Fitting a helical minibinder to a CREG-like beta-barrel

How can a small helical protein cover an oily patch without stranding the polar groups around it? That was the problem on this CREG-like beta-barrel domain-containing protein from Mycobacteriales, where phenylalanines and a leucine lay beside charged side chains and exposed backbone.

The target: MTVNNAAAAARAVVAGTNVATLASLTDSGGPWASFIAYGQVGGAPVLCVSQLAEHGRNLARDPRASLSIVSTESVDDPLARSRVTLAGVVRTPLDVEVARQSYLAAAPSAATFIDFPDFTLWQLEIQRVRWVGGYGRMESVRTDAYLDGWLDA

The starting binder, 83 residues long: MTPEEREAETYLANLLRILEAIEGSPIFARLSPGMQAEIRETIALVKAIMRSDEFAEEKKQLQEKFADFIEDLLVAIALADNQ

Computed backbone of the complex, before any changes:
């Protein structure tokens, strides 16, 4: 798989689902893992988190985060399943209304609660992309190659 | 009421608001029967706790359980939207 094909494969994993494992940091600096739904703007995940939840408080305190996203394709061997790690920091969305609409496109029923005061929208500023194609095939993907393909899609 | 007790009361009031909004929305019927039951049971439990005089400490201890539940519920809602 060429460098461009790995970036396209990573984009396909991210576009093919709307759920991931989020890694965030506890108040003592330890790792925390939780499930999360996401939207995306140009491939950058958009999260809607409640401060009632541990990960919501974690991200407010320390913006460092990563998402582990696993393809939804059913395969007999879990090691054959593609996955992507997106690592970086969460920030206030560049355009809050665009981010809000992207999240609602992925999770329409969030309209019930997205505007409650205890919810925060975050956008992941991606610093690293890693794609794994299964059976030990893995590539670090240039972040710009990952992001530029969203403009072409 | 201590600051910690006030924080716990605010947490439970916010949780109740979220759960009642979800229970009254169209997505509720699309959640699994197990999730529907958990929402109803959690609403009833939170209301009972908020009326109780005895337990700032019990309210704090339940916050961790409720935090796990709210994380799972938000994902379940997104997955139900995918159906």
């Amino acid at each position: 798989m060429t460098v461009n094909n790995a970036a396209a494969a990573a984009r396909a994993v991210v576009a093919g689902t709307n759920v991931a494992t989020l890694a965030s940091l506890t108040d003592s600096g330890g790792p925390w893992a939780s499930f999360i739904a996401y939207g995306q703007v140009g491939g950058a995940p958009v999260l809607c988190v409640s401060q009632l939840a541990e990960h919501g408080r974690n991200l407010a305190r320390d913006p460092r985060a990563s998402l582990s996203i696993v393809s939804t394709e059913s395969v007999d061997d879990p090691l054959a399943r593609s996955r992507v790690t997106l690592a970086g920091v969460v920030r206030t969305p560049l355009d809050v209304e665009v981010a809000r609409q992207s999240y609602l496109a992925a999770a329409p029923s969030a309209a019930t609660f997205i505007d409650f005061p205890d919810f925060t929208l975050w956008q992941l500023e991606i610093q690293r992309v890693r794609w794994v194609g299964g059976y030990g095939r893995m590539e670090s993907v240039r972040t710009d190659a990952y992001l530029d393909g969203w403009l072409d899609a | 009421m201590t600051p910690e007790e006030r924080e716990a009361e605010t947490y439970l009031a916010n949780l109740l608001r979220i759960l009642e909004a979800i229970e009254g929305s169209p997505i509720f019927a699309r959640l699994s029967p197990g999730m529907q039951a958990e929402i109803r049971e959690t609403i009833a439990l939170v209301k009972a706790i908020m009326r109780s005089d005895e337990f700032a400490e019990e309210k704090k201890q339940l916050q961790e359980k409720f935090a796990d539940f709210i994380e799972d519920l938000l994902v379940a809602i997104a997955l139900a939207d995918n159906q």

Every structure and every effect on binding here was a computer's prediction, with nothing measured. Each round was compared with the best design so far. Mutated residues always belong to the binder, and the partners they touch to the target.

We began with I18K/D68E/V75N/D81E. On helix 1, I18 lay against target L52, F116 and F119. On helix 4, D68 grazed W32, V75 met F35 and I36, and D81 touched P108 and hydrogen-bonded to S109. Due to these mutations, the predicted interaction was severely undermined. No reliable pose emerged; putting polar groups at two oily contacts may have contributed.

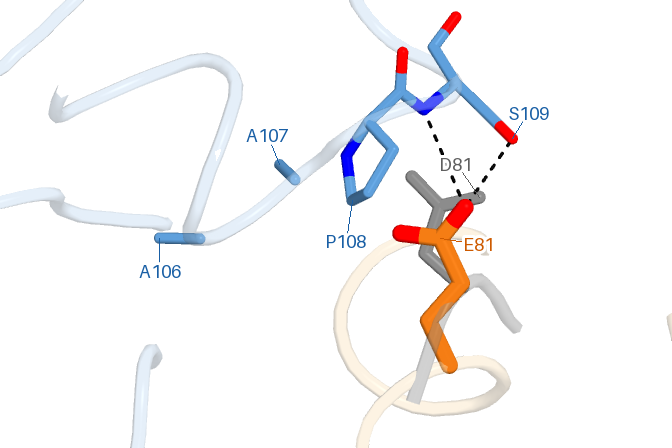
D81E near target A106 to S109, with the old side chain gray, the new one orange and the target blue. The close-ups each come from a single predicted structure, whose polar contacts are dashed; the text follows the consensus of the predictions, so the two can differ.

Round two tried E7D, at a helix 1 position with no steady partner. On this matter, predicted binding was essentially unaffected. The shorter acid found no partner either, and E7 stayed.

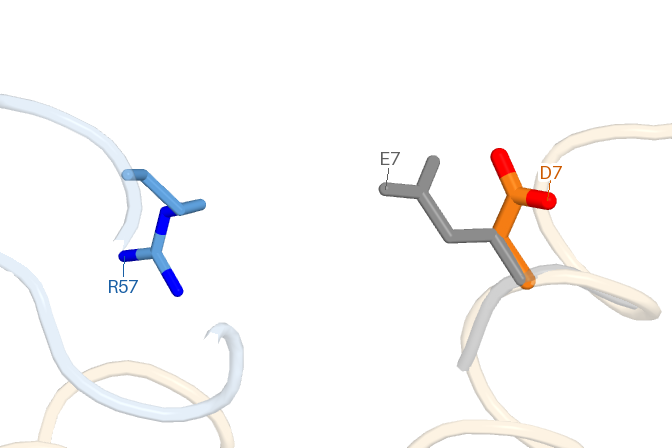
E7D near target R57.

Round three brought I18L/E23R/Q61E. Only I18 had a steady hold, on L52, F116 and F119; E23 on helix 1 and Q61 on helix 4 had none. Predicted binding afterward: improved, and all three were kept. L18 added F113 to its partners, perhaps fitting the aromatic patch better, though a few contacts elsewhere lapsed.

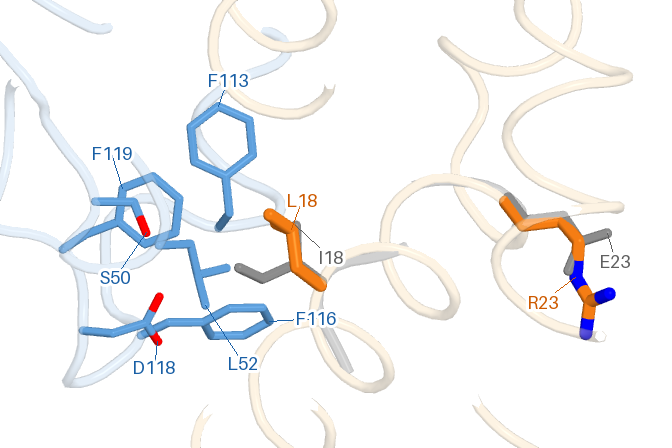
I18L/E23R, with target L52, F113, F116 and F119.

Round four, L18I, reversed only the leucine that touched those three phenylalanines and L52. Due to this reversal, the modelled interaction was undermined. Isoleucine lost F113, suggesting that leucine's branch, one carbon farther from the backbone, reached the patch better.

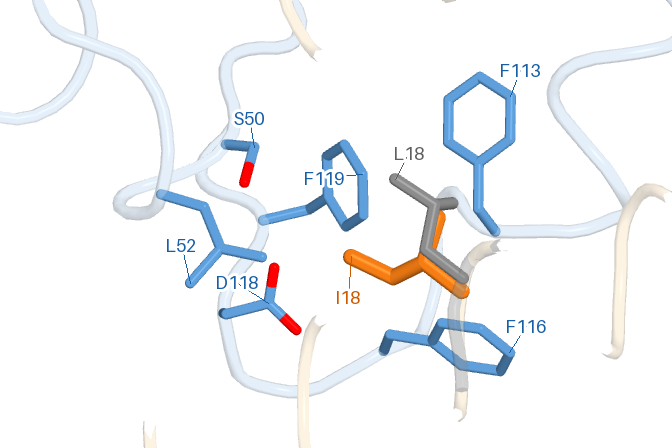
L18I among target L52, F113, F116 and F119.

Next came E54R, in a binder loop with no steady target contact. Here, predicted binding improved, and the mutation was carried forward. The arginine gained no steady partner, so the contacts did not explain the result.

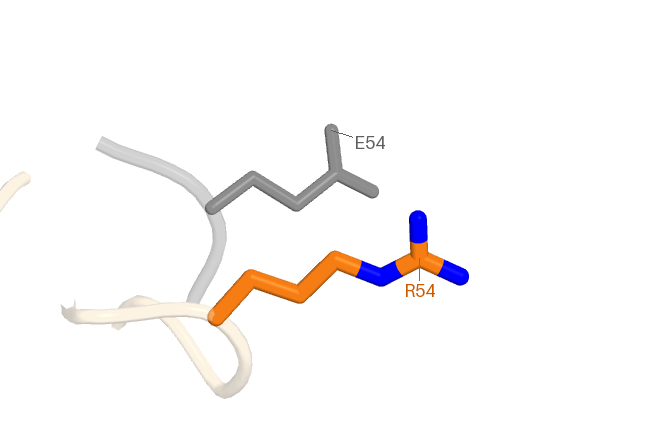
E54R, with no target residue close enough to draw.

Round six tried A21L, where a helix 1 alanine rested on target F116. Computed binding after the swap: sharply reduced. Leucine touched T112 and F113 as well, but extra contact need not mean a better fit; its bulk probably crowded a close approach.

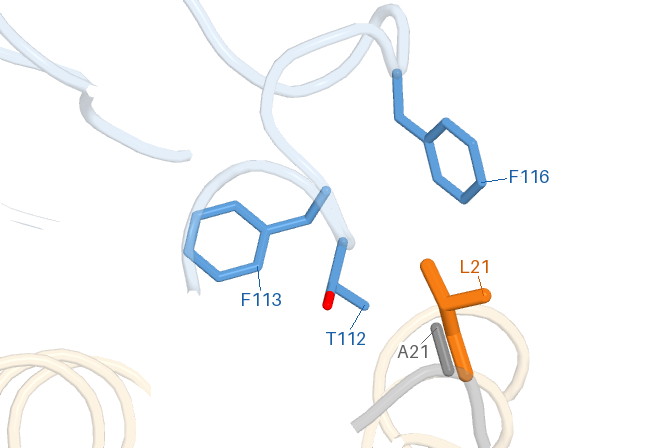
A21L beside target T112, F113 and F116.

Round seven combined Y11W/V75T/A78R. Y11, on helix 1, lay against target L52 and hydrogen-bonded to its backbone. V75 met F35 and I36, while nearby A78 brushed A37 and A107. With these mutations, the predicted interaction weakened. R78 reached I36, A37 and the F35 backbone, but W11 lost the hydrogen bond and T75 lost I36, either of which might have mattered.

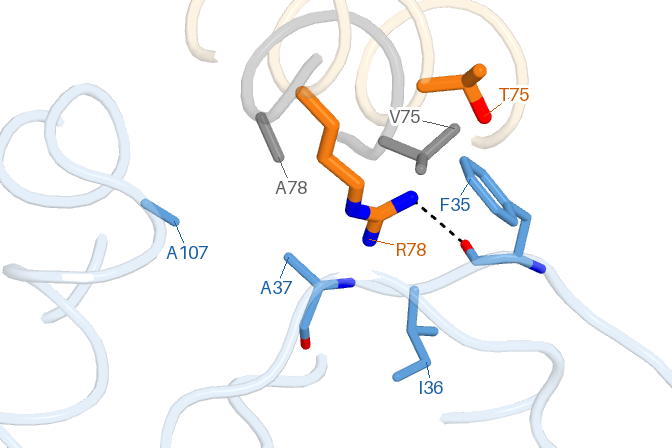
A78R and V75T near target F35, I36, A37 and A107.

Then came I27L/I70T/L74H. I27, on helix 2, touched target S109; on helix 4, I70 met L52, and L74 met F113 and F119. On this combination, predicted binding suffered badly. L27 and T70 kept their partners, but H74 traded both phenylalanines for H55, plausibly leaving oily surface poorly covered.

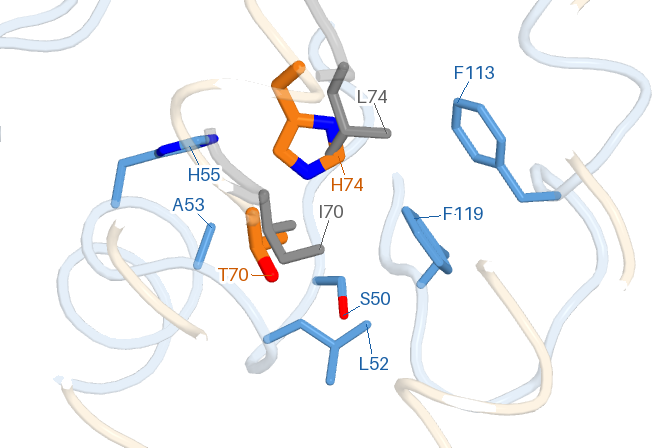
L74H and I70T, with target L52, A53, H55, F113 and F119.

Round nine tried Y11F/E71R/L74N/D81V. Y11 held target L52, L74 the two phenylalanines, and D81 P108 and S109. E71, on helix 4, touched A53 and H55 and hydrogen-bonded to W32 and the E54 backbone. Modelled binding afterward: greatly reduced. No dependable pose remained, and with four contacts altered at once, none could be singled out.

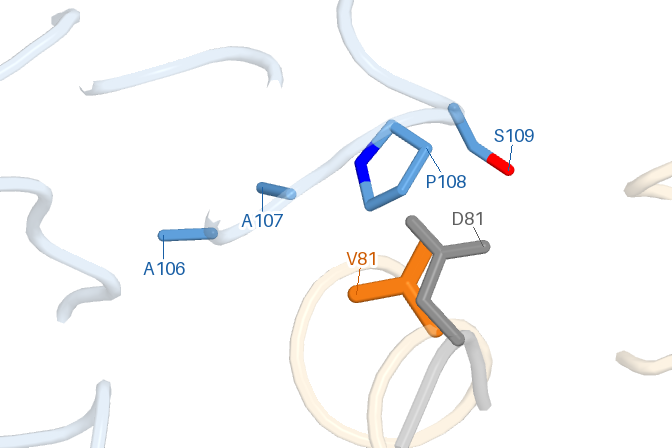
D81V, laid onto the earlier design's pose, near target A106 to S109.

Round ten introduced L18Y/Q63D/I77H. L18 sat in the aromatic patch; on helix 4, Q63 touched target R57, and I77 skimmed S109 and F113. Due to this set, the predicted interaction was heavily undermined. H77 hydrogen-bonded to S109, but D63 lost R57 and Y18 lost F116. Tyrosine may have been too large for the space.

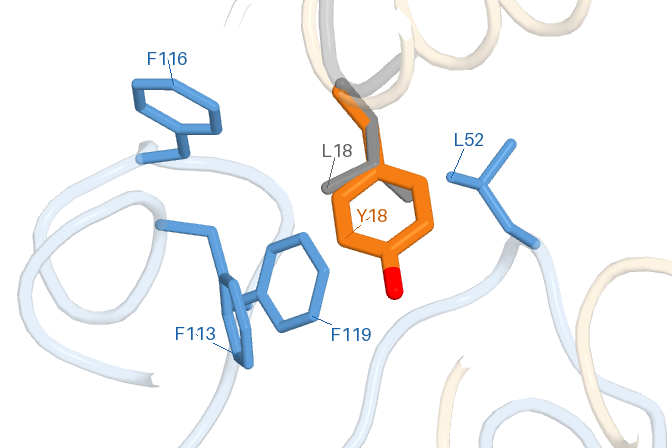
L18Y among target L52, F113, F116 and F119.

Round eleven took E71R alone, replacing the glutamate that engaged target W32 and A53 to H55. As for this charge reversal, predicted binding suffered. Arginine touched S34 and H55 but made neither hydrogen bond, suggesting that the spot favored a side chain able to accept them.

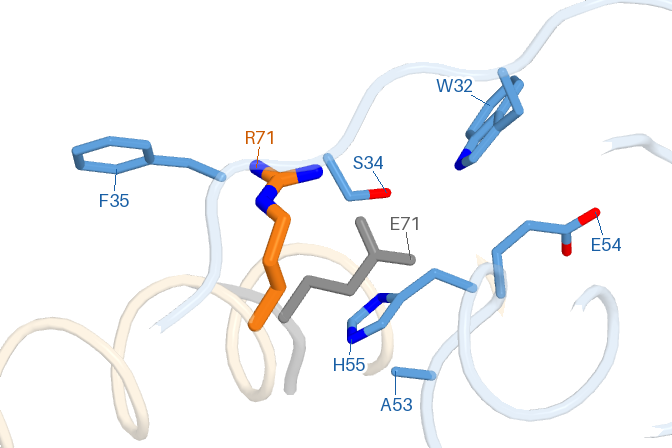
E71R near target W32, S34 and A53 to H55.

Round twelve tried L74K, at the leucine against target F113 and F119. Predicted binding after this mutation: much reduced. Lysine hydrogen-bonded to the C48 backbone but left both rings. One polar bond apparently could not repay lost hydrophobic packing and the cost of burying a charge.

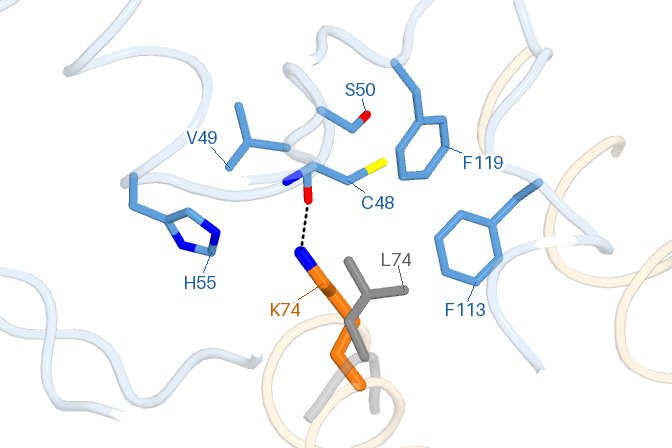
L74K, with target C48, H55, F113 and F119.

Next was Y11F/A67P/E71D. Y11 and E71 made their hydrogen bonds around target L52 to H55, while A67, on helix 4, lightly touched L52 to E54 and R57. Due to these changes, the computed interaction was undermined. P67 met A53, but F11 lacked the bonding hydroxyl and the shorter D71 hardly reached its partners. Proline may also have strained the helix.

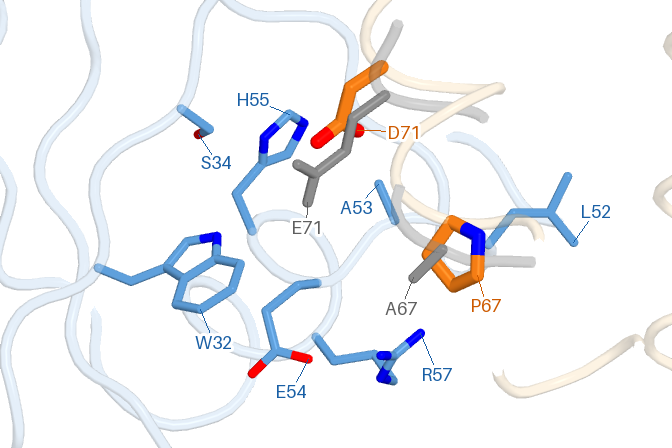
E71D and A67P near target W32, L52 to H55 and R57.

Round fourteen tried R17P/D68I/L79V. R17, on helix 1, lay against target F116 and P117 and formed a salt bridge with D118. On helix 4, D68 grazed W32 and L79 grazed V19. Here, predicted binding suffered. I68 settled against W32 and V79 changed little, but P17 lost the bridge and most of the packing, and may have distorted helix 1.

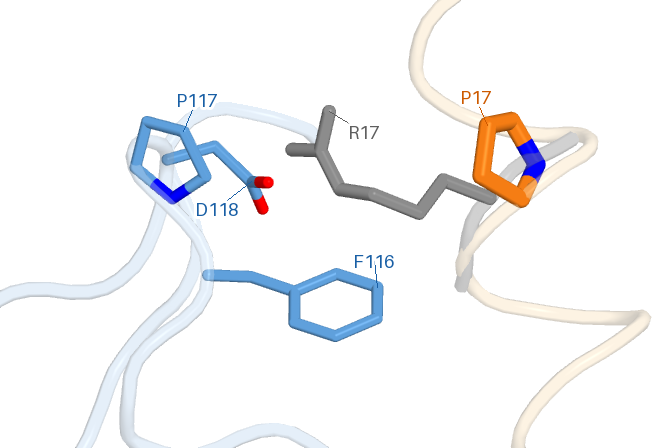
R17P beside target F116, P117 and D118.

Round fifteen tried A67S, at the alanine that only brushed target L52 to E54 and R57. Predicted binding afterward: improved, and serine was kept. It nestled against A53 and E54 and hydrogen-bonded to R57 and the E54 backbone. A hydroxyl probably satisfied this polar edge while adding little bulk.

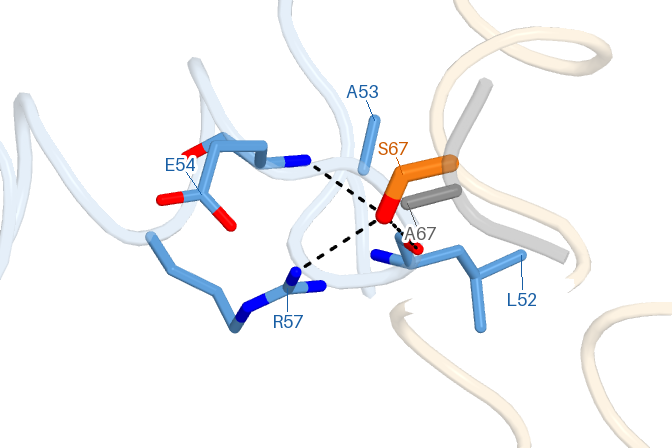
A67S beside target L52, A53, E54 and R57.

Round sixteen combined I22V/S25A/K47E/K59L. I22 on helix 1 and S25 in the following loop skimmed target T112; K47 on helix 3 and K59 on helix 4 had no steady partner. Due to this group, the predicted interaction was reinforced, and all four were carried forward. Contacts were essentially unchanged and offered no explanation.

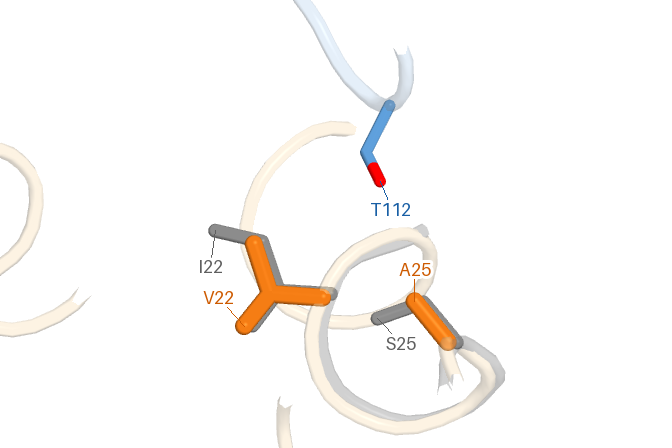
I22V and S25A near target T112.

Then came A21M/I70V/D81G. A21 rested on target F116, I70 met L52 and A53, and D81 lay along A107 to S109, hydrogen-bonding to the serine's side chain and backbone. On this trio, modelled binding suffered greatly. V70 kept its partners, M21 added T112, and G81 lost every contact. Crowding at 21 and the missing carboxylate were both plausible causes.

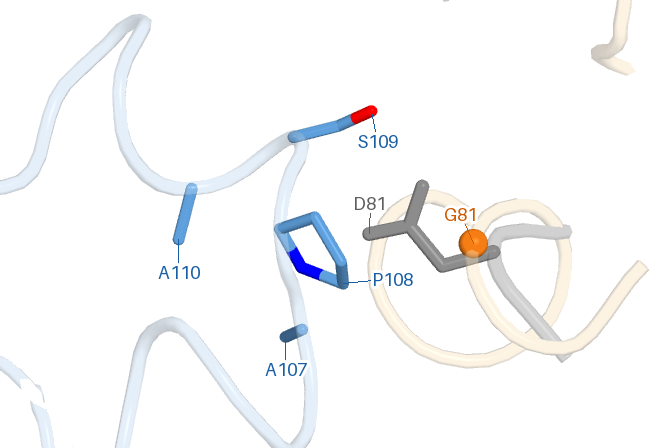
D81G near target A107 to A110.

Round eighteen tried I27Y/Q63H/E71Q. I27 touched target S109, Q63 touched R57, and E71 lay on A53 and H55, hydrogen-bonding to the backbone of E54 and H55. Predicted binding afterward: about the same, and none was kept. Y27 bonded to T112 and H63 to R57, while Q71 retained only the H55 bond and binder S67 lost its bond to R57. Gains and losses may have cancelled.

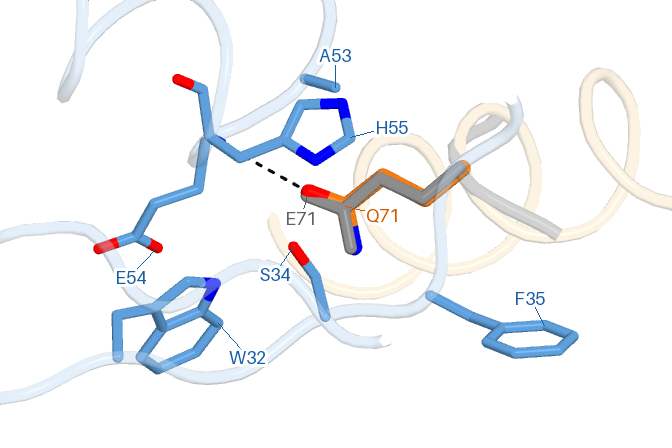
E71Q near target W32, S34 and A53 to H55.

Round nineteen tried R17K, at the arginine touching target F116 and pairing with D118. With this swap, the predicted interaction was undisturbed, and R17 stayed. Lysine kept F116 without the salt bridge, suggesting that the bridge contributed little.

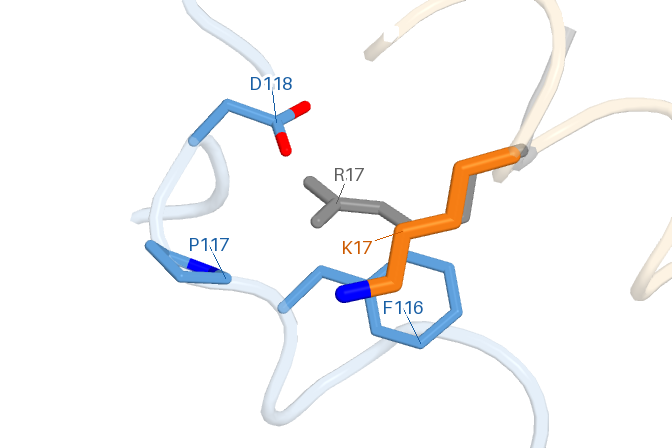
R17K beside target F116, P117 and D118.

The best design overall came from round sixteen, with a confidently modelled interface and far better predicted binding than the start. It carried I18L/I22V/E23R/S25A/K47E/E54R/K59L/Q61E/A67S.

Its sequence: MTPEEREAETYLANLLRLLEAVRGAPIFARLSPGMQAEIRETIALVEAIMRSDRFAEELKELQEKFSDFIEDLLVAIALADNQ

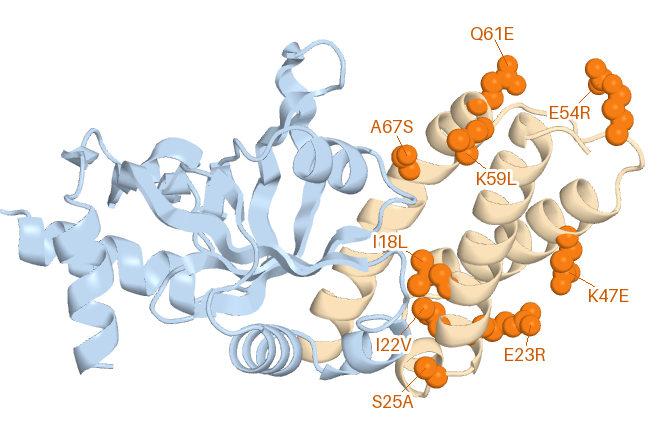
The final complex, with the target pale blue, the binder pale orange and the side chains that differ from the start as orange spheres.

So what did this target want? The predictions favored leucines at binder positions 18 and 74 against target F113 and F119, and a small alanine at 21 against F116. Along target L52 to R57, they favored serine at 67 and a long hydrogen-bond acceptor at 71, with glutamate retained and glutamine tolerated in combination. At 17, arginine or lysine served against F116.

Binder Y11 and I70 on target L52, V75 on F35 and I36, and D81 at S109 also looked worth preserving, although they were only changed alongside other residues. The predictions argued against polar or charged groups in the aromatic patch, bulk at 21, arginine at 71 and, less directly, proline within the contacting helices.